# Fitting an antibody to a Brevundimonas HMA domain

A proline, set in a loop between a helix and a strand, marks the site on this HMA domain-containing protein from Brevundimonas. The binder is an antibody Fv. All structures and outcomes here are computed predictions, and none comes from an assay.

Target sequence: MISLNIPKIRCGGCVASVEKAVLSVDPAARITADVPARRVEVETTATAQSLSDALAAAGYPVQEN

Starting design: VH: QVQLVQSGAEVKKPGSSVKVSCKASGGSILRAEISWVRQAPGQGLEWMGWIILIIDKTNYAQKFQGRVIITADESSNTAYMELNSLKSEDTAVYYCAKKDFLYLPSSGSKLREYKVIWGQGTMVTVSS VL: DIVLTQTPLSLPVSLGDQASISCRSSQSLLESNGITYLHWYLQKPGQSPKLLIYKVSNRASGVPDRFSGSGSGTDFTLKISRVEAEDLGVYFCSQETHKGPPTFGAGTKLELK

Predicted starting complex, target first:
């Protein structure tokens, strides 16, 4: 399980874009989104870096904490 | 509540094609994996392929490559499986199954719930 | 493709009995993310399959606690502590590792003696 902070997630449309970016990296990924916390949990065999790169390219950069 | 309703039973001749529909209600096929699985009479389950509409991608079992076409239509919330060049061994019940990629827990829960919803099945009989 | 071998293929029981069904895979079902993608389904006569247990041991929503799953690597077990009439049918294990297509066991028919 990979946890990602994504400050730009604000609504359902944002979640759909995040979902598409993640699935483009790993079609077998499963995603749990906590929109109020601006965070997603990703069940995947992909790396956190590959997810971060795809999310940034989609306009949803991951924030380090 | 998510439901998958499939088209009715079909009787087909060898060499023909069948197209089975799978209409979702209570949930979107855009943001889901739709898989097709068949079960010949008295036999086990056999995966045929899936479609992931949001990324416009399909994946077919090697056994069916070249004979199966899986499509989906977001506007009607319906997935389709077409099987060509039918043979008697294609006689089976054909199921669609829906798995969601996204889980949005209620406040205070972070655990992803695994969920698979199956259609009622469509009997396809291939006989001469 | 990963082969799943179920034993027994037929399991005659009396109501109230404990039942145990085995599933053995040709390869480890443990993925690099630490998750084992082994699931159990029940198919009652005339019905579509219904998910019982996912990822080895997790009960799906609405599944009674008399159902339990266990195992690791290549060897997995489904147990029913007290068989009820509604539990009769065919049980399938399935896998969806990232190593190939999803596959299913041949099934175990739970039936009355």
């Amino acid at each position: 399980m990979i946890s990602l902070n994504i400050p730009k997630i604000r609504c359902g449309g944002c979640v759909a874009s995040v979902e598409k970016a993640v699935l483009s990296v790993d079609p077998a990924a499963r995603i749990t989104a906590d929109v109020p916390a601006r965070r997603v949990e990703v069940e995947t065999t992909a790396t956190a870096q590959s997810l971060s790169d795809a999310l940034a390219a989609a306009g949803y950069p991951v924030q380090e904490n | 509540q998510v439901q998958l309703v499939q088209s009715g039973a079909e009787v087909k001749k060898p060499g023909s094609s069948v197209k089975v529909s799978c209409k979702a209600s209570g949930g979107s096929i855009l943001r889901a994996e739709i898989s097709w699985v068949r079960q010949a009479p008295g036999q086990g389950l056999e995966w045929m392929g899936w479609i992931i509409l949001i990324i416009d991608k399909t994946n077919y079992a090697q056994k069916f490559q070249g004979r199966v076409i899986i499509t989906a239509d977001e506007s009607s919330n319906t997935a389709y499986m077409e099987l060509n060049s039918l043979k008697s061994e294609d006689t089976a019940v054909y199921y669609c199954a829906k798995k969601d990629f996204l889980y949005l827990p209620s406040s205070g829960s972070k655990l992803r719930e695994y969920k698979v919803i199956w259609g009622q099945g469509t009997m396809v009989t291939v006989s001469s | 493709d990963i082969v799943l071998t179920q034993t027994p293929l037929s399991l005659p029981v009396s109501l109230g009995d404990q039942a145990s069904i085995s599933c053995r895979s040709s390869q480890s079902l443990l993925e690099s993310n630490g998750i084992t993608y082994l699931h159990w389904y029940l198919q009652k006569p005339g019905q579509s399959p219904k998910l019982l247990i996912y990822k080895v041991s997790n009960r799906a929503s609405g599944v009674p606690d008399r159902f339990s799953g266990s195992g690791s690597g290549t060897d997995f077990t489904l147990k029913i502590s007290r068989v009820e009439a509604e539990d009769l049918g065919v049980y399938f294990c399935s896998q969806e590792t990232h190593k190939g297509p999803p596959t299913f066991g041949a099934g175990t028919k739970l039936e009355l003696k």

Numbering runs sequentially along each chain and follows no antibody scheme. Target residues are marked as such, and antibody residues are heavy-chain unless called light-chain.

At the start, CDR-H2 gathers around target Pro27, CDR-H1 reaches target Glu19 on the helix, and CDR-H3 pairs with the backbone of target Ile31 and Ala33. The light chain covers target Glu43 to Thr45.

## Step 1

What is the net effect of heavy-chain R31H/R112L on binding? A large predicted loss.

Arg31 in CDR-H1 starts out salt-bridged to target Glu19 and resting on target Ala16, while Arg112 in CDR-H3 lies against target Arg30. The variant cannot be placed reliably, so its contacts offer no explanation, and neither mutation can be singled out. The starting antibody remains the working design.

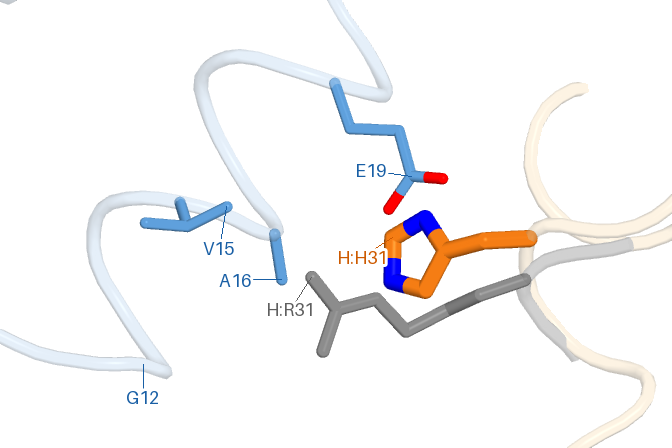
Heavy-chain R31H laid onto the earlier pose near target Ala16 and Glu19, with the old side chain gray, the new one orange and target residues blue. Only one of the repeated predictions is pictured each time, with dashes for its possible hydrogen bonds; the text counts only contacts that most of the models share.

## Step 2

If we introduce heavy-chain R31Y/Y103S, should the binder improve? No, expect a decline.

Tyr31 still touches target Ala16 and Glu19 but has no charge for a salt bridge. Ser103 keeps the backbone hydrogen bonds to target Ile31 and Ala33, and Arg112 leaves target Arg30 for target Met1 and a salt bridge with target Glu41. Either substitution could be responsible, and both are dropped.

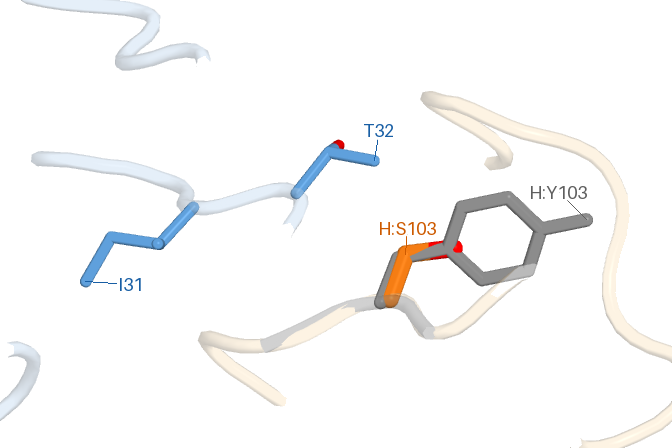
Heavy-chain Y103S beside target Ile31 and Thr32.

## Step 3

How would the binder fare with heavy-chain I52V/F101N/I104 substitution L104I and R112L, together I52V/F101N/L104I/R112L? Likely better than the working design.

Phe101 spreads its ring across target Glu19, Leu23 and Arg30. The smaller, polar Asn101 keeps target Leu23 and the backbone pairing with target Ile31, and adds a hydrogen bond to the backbone of target Ala29. Val52 and Ile104 only graze the surface, and Leu112 has no lasting contact.

Elsewhere, the Asp100 backbone bonds to target Arg30, Ile54 reaches target Glu19 and Lys57 meets target Pro27, while Arg31 leaves target Ala16 and Tyr103 leaves target Thr32. The loops may seat better overall, though no single mutation earns the credit. All four are carried forward.

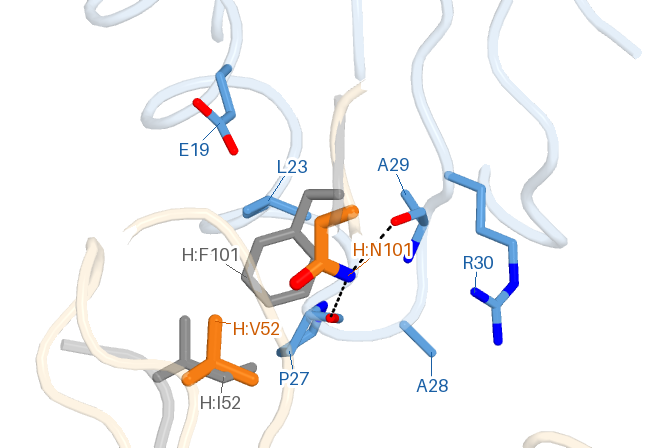
Heavy-chain F101N/I52V near target Leu23, Pro27, Ala29 and Arg30.

## Step 4

Is heavy-chain K99F/Y103H a gain-of-affinity change? No, predicted affinity falls sharply.

In the working design, Lys99 only brushes target Arg30, and Tyr103 holds the target strand through its backbone. The variant has no dependable pose, which leaves the cause open. Neither mutation is kept.

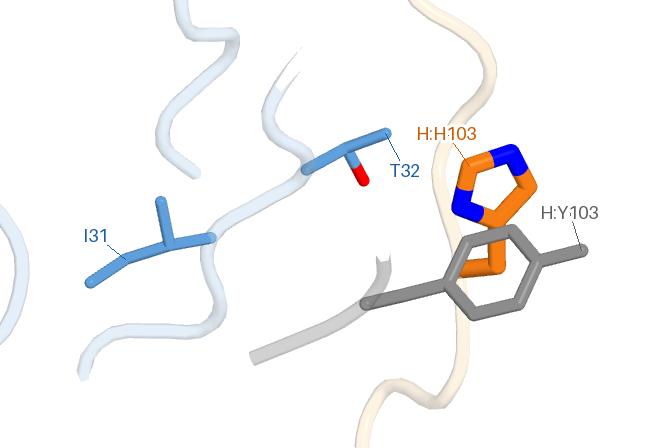
Heavy-chain Y103H overlaid on the earlier pose beside target Ile31 and Thr32.

## Step 5

What does heavy-chain L102Y/L111T do to binding overall? Essentially no net effect is predicted.

Leu102 sits between helix and strand, against target Val15, Glu19 and Ile31. The larger tyrosine exchanges target Glu19 for target Thr32 and Ala33. The Tyr103 backbone swaps its bond to target Ala33 for one to target Thr32, and Asn101 releases target Ala29. Position 111 stays off the interface. Gains and losses may cancel, and the working design stands.

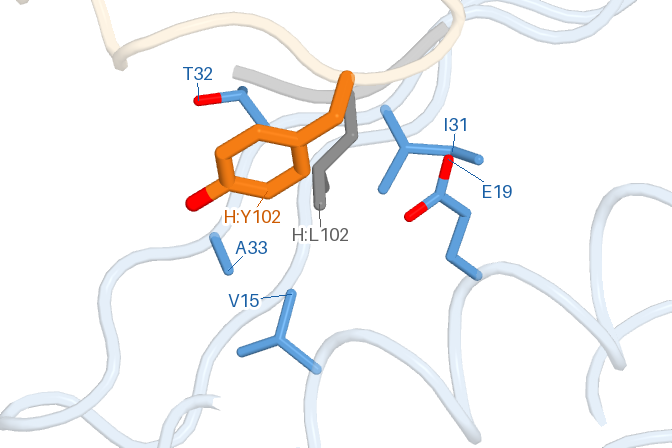
Heavy-chain L102Y among target Val15, Glu19, Ile31 and Ala33.

## Step 6

Should we expect improvement from heavy-chain Y103F with light-chain H98T? No, expect no meaningful change.

Phe103 makes the same backbone bonds as tyrosine, suggesting that the hydroxyl is dispensable. Light-chain His98 touches target Ala28 and hydrogen-bonds to target Thr45, whereas the shorter threonine just skims the latter. Those lost contacts bring no evident cost in this pair, which is not adopted.

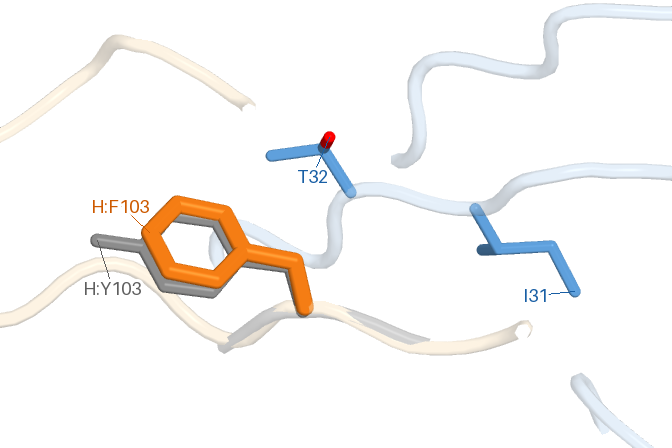
Heavy-chain Y103F next to target Ile31 and Thr32.

## Step 7

Were the binder to carry heavy-chain R31N/L111V, how would it fare? Likely far worse than the working design.

Arg31 forms a salt bridge with target Glu19, while Leu111 has no stable partner on the target. Asparagine may be too short to reach the glutamate, but the variant's placement is too uncertain to confirm this or to clear Val111. Both are discarded.

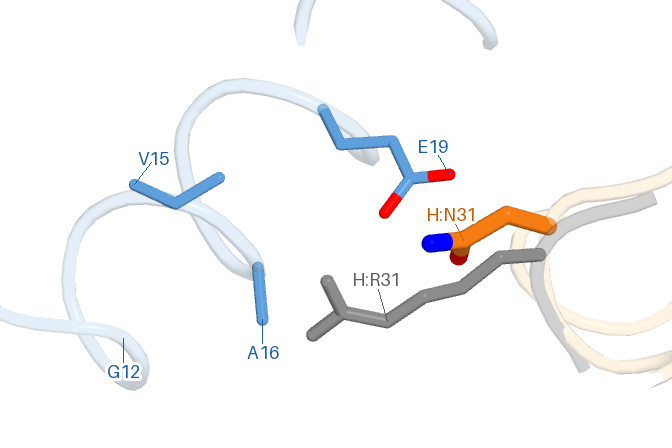
Heavy-chain R31N superimposed on the earlier pose near target Ala16 and Glu19.

## Step 8

Does light-chain G100Y raise affinity? No, predicted affinity is about the same.

Neither glycine nor tyrosine at this CDR-L3 position engages the target consistently, although light-chain His98 loses touch with target Ala28. There seems to be room for the ring but nothing for it to hold. Glycine stays.

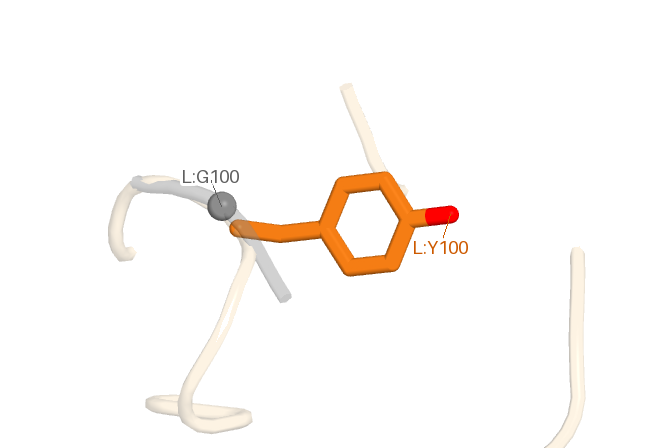
Light-chain G100Y, with no target residue close enough to draw.

## Step 9

What is the net effect of heavy-chain I55L/L102Y/I104L with light-chain Y37R? A large loss in computed binding.

Ile55 normally covers target Lys20, Leu23 and Pro27, and light-chain Tyr37 hydrogen-bonds to target Glu43. No trustworthy pose emerges for the variant. Tyr102 is tolerated in step 5 and Leu104 is the starting residue, so suspicion leans toward the other two mutations, without proof. None is retained.

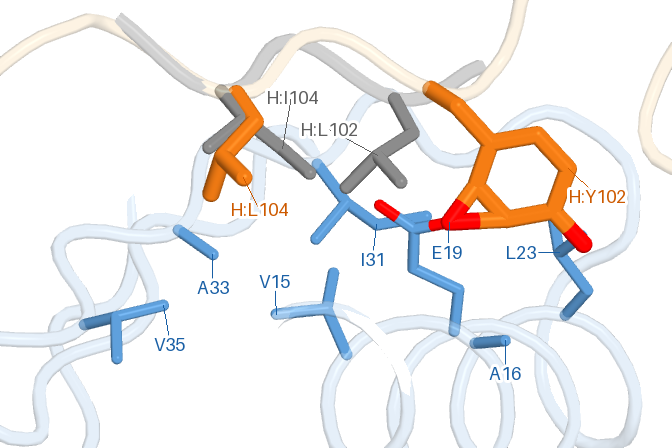
Heavy-chain L102Y/I104L near target Val15, Ile31 and Ala33.

## Step 10

Would heavy-chain I104H/P105M improve the binder? No, expect a steep decline.

His104, like isoleucine, only grazes target Val15 and Ala33. Met105 keeps proline's contact with target Thr32 and adds a backbone bond to target Ala33, while Asn101 loses its bond to target Ala29. These modest shifts hardly explain the size of the drop, though polar histidine may suit this nonpolar patch poorly. The pair is set aside.

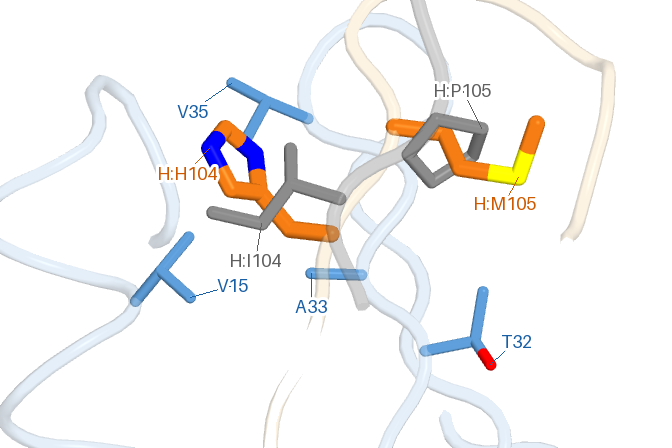
Heavy-chain I104H/P105M beside target Val15, Thr32 and Ala33.

## Step 11

How would a binder with heavy-chain V52N/I55P compare? Likely far worse than the working design.

Pro55 retains target Leu23 but gives up target Lys20 and Pro27, and Asn52 only brushes target Pro27. Ile54 leaves target Glu19, and the CDR-H3 hydrogen bonds around target Ala29 and Arg30 rearrange. Proline's constrained backbone and asparagine's polarity plausibly disrupt the hydrophobic face of CDR-H2. Neither goes forward.

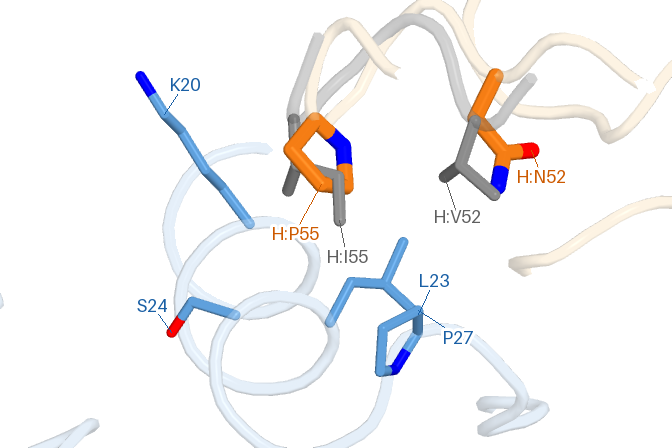
Heavy-chain V52N/I55P facing target Lys20, Leu23 and Pro27.

## Step 12

Is heavy-chain L111Y with light-chain E96D a gain-of-affinity change? Yes, predicted affinity improves.

Neither position makes a lasting target contact before or after, so the contacts do not explain the gain. A ring in CDR-H3 or a shorter acid in CDR-L3 might help support the loops from within. Both join the working design.

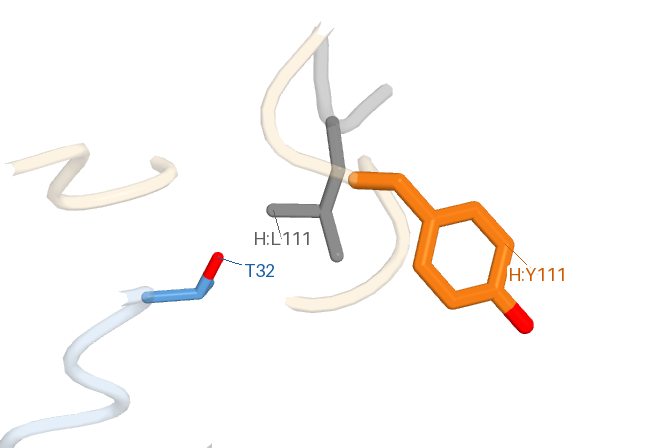
Heavy-chain L111Y with target Thr32.

## Step 13

Where does heavy-chain N101V/Y103H leave binding? At a predicted net loss.

Val101 keeps target Leu23 and the backbone pairing, but its side chain cannot hydrogen-bond to target Ala29. His103 preserves its strand bonds and touches target Thr32, and Glu33 gains a salt bridge with target Arg30. Step 5 loses the same bond to target Ala29 without a net cost, so that alone is a weak explanation. His103, also present in step 4, may contribute. Both are left behind.

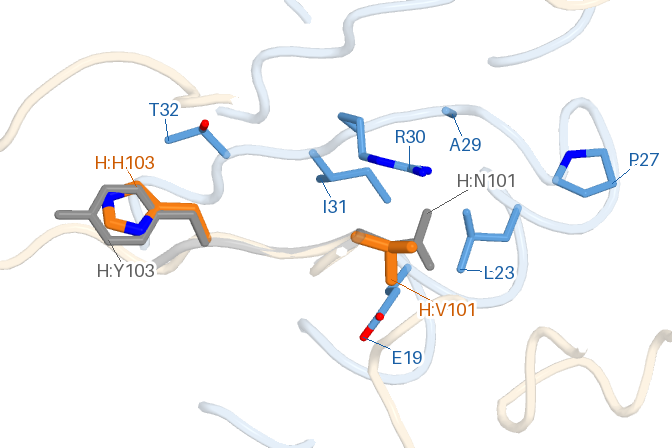
Heavy-chain N101V/Y103H along target Leu23, Ala29, Ile31 and Thr32.

## Step 14

If we introduce heavy-chain R31H alone, should the binder improve? Yes, improvement is expected.

The salt bridge to target Glu19 becomes a hydrogen bond, with His31 also packing against that residue. A compact polar ring may fit here better than a long, flexible arginine. The mutation is kept, so the working design now holds both changes that fare so poorly in step 1. Their effect evidently depends on the surrounding sequence.

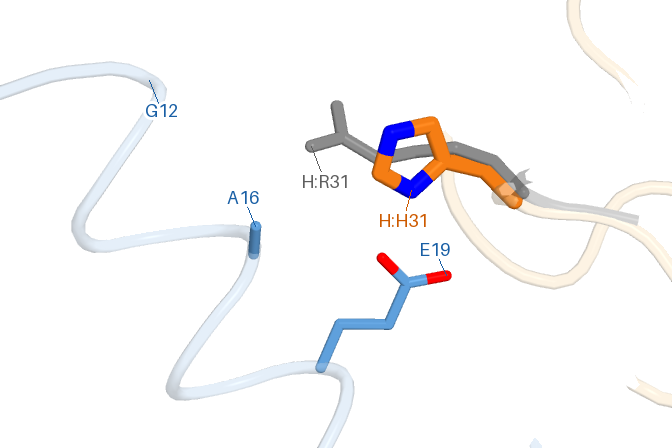
Heavy-chain R31H near target Gly12, Ala16 and Glu19.

## Step 15

How would the binder fare carrying heavy-chain Y114Q? Likely on par with the working design.

Tyr114 in CDR-H3 has only a glancing contact with target Arg30, which glutamine loses. That contact appears to matter little, and tyrosine remains.

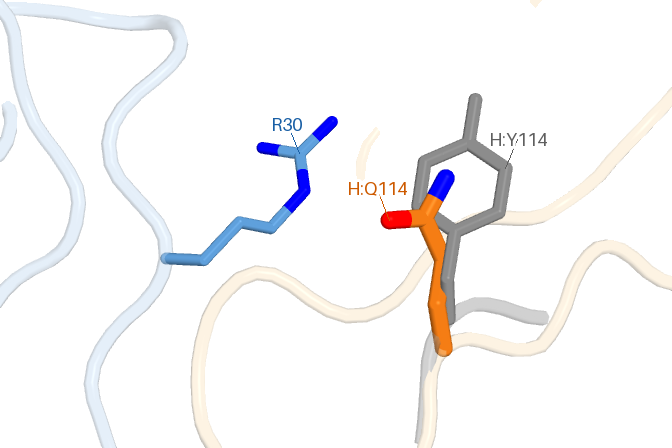
Heavy-chain Y114Q near target Arg30.

## Step 16

Does heavy-chain L102V/Y103F/P105G with light-chain S32T increase affinity? No, modelled affinity is essentially unchanged.

The shorter Val102 keeps target Glu19 and Ile31 but loses target Val15. Phe103 preserves the strand pairing. Gly105, which has the backbone NH that proline lacks, trades packing on target Thr32 for a backbone bond to target Ala33. Asn101 switches its hydrogen bond from target Ala29 to target Glu19, and light-chain Thr32 skims target Thr45 as serine does. The exchanges seem to balance, and none is adopted.

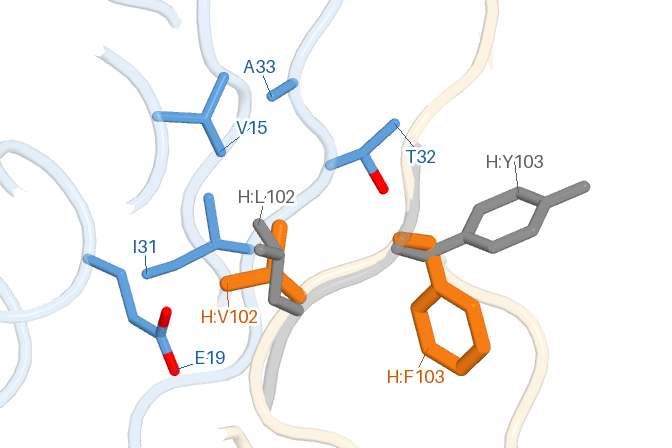
Heavy-chain L102V/Y103F beside target Val15, Glu19 and Ile31.

## Step 17

What is the net effect of heavy-chain I55Y? A large predicted loss in binding.

Tyrosine keeps target Leu23 and reaches target Ser24 but abandons target Lys20 and Pro27. Lys57 also comes off target Pro27, while Ile54 gains target Ala16. The ring is probably too bulky for the spot that isoleucine fills, and Pro55 in step 11 loses the same two contacts. Isoleucine stays.

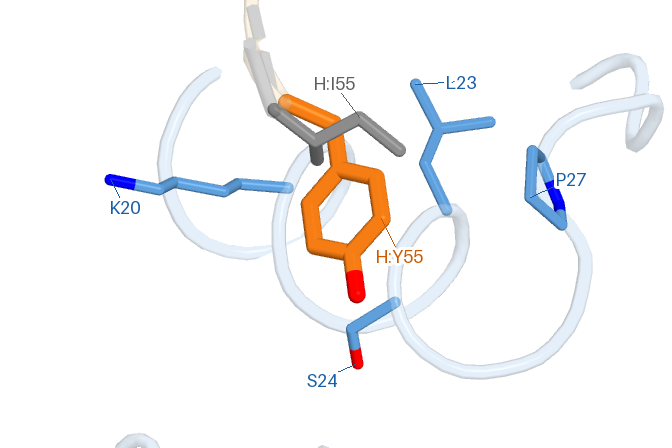
Heavy-chain I55Y among target Lys20, Leu23, Ser24 and Pro27.

## What does this target want from a binder?

The best design is that of step 14, predicted to be far better than the start and with a confidently modelled interface. It carries heavy-chain R31H/I52V/F101N/L104I/L111Y/R112L and light-chain E96D.

Final design: VH: QVQLVQSGAEVKKPGSSVKVSCKASGGSILHAEISWVRQAPGQGLEWMGWIVLIIDKTNYAQKFQGRVIITADESSNTAYMELNSLKSEDTAVYYCAKKDNLYIPSSGSKYLEYKVIWGQGTMVTVSS VL: DIVLTQTPLSLPVSLGDQASISCRSSQSLLESNGITYLHWYLQKPGQSPKLLIYKVSNRASGVPDRFSGSGSGTDFTLKISRVEAEDLGVYFCSQDTHKGPPTFGAGTKLELK

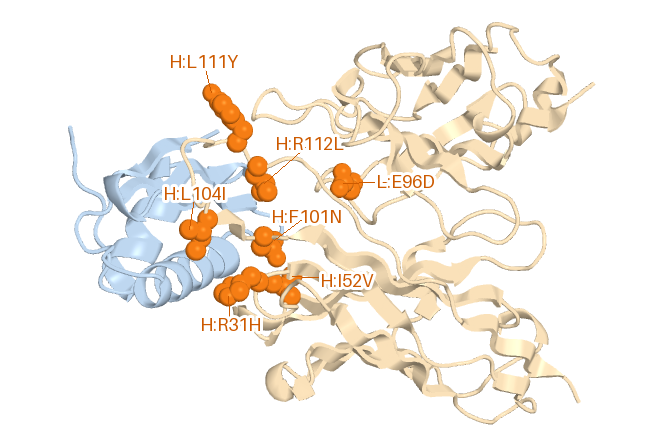
The whole final complex, with the target pale blue, the binder pale orange and side chains that differ from the start as orange spheres.

On the helix and adjoining loop, the predictions favor a compact, branched hydrophobic residue, Ile55, across target Lys20, Leu23 and Pro27, with Trp50 and Lys57 also against the proline. At position 31 they favor a hydrogen-bond donor that reaches target Glu19, with histidine ahead of arginine in the final background.

Along the strand, they favor backbone pairing from positions 101 and 103 to target Ile31 and Ala33. Small, polar Asn101 belongs to the best combination. Position 102 accepts leucine, valine or tyrosine, and position 103 accepts tyrosine or phenylalanine. In the final model, light-chain Tyr37 and Lys55 give target Glu43 a hydrogen bond and a countercharge, while light-chain Asn33 and His98 bond to target Thr44 and Thr45.

The clearest thing to avoid is tyrosine at position 55. The predictions also disfavor proline or leucine there, asparagine or tyrosine at 31, histidine or serine at 103, I104H/P105M and light-chain Y37R, although each of these is seen only in combination.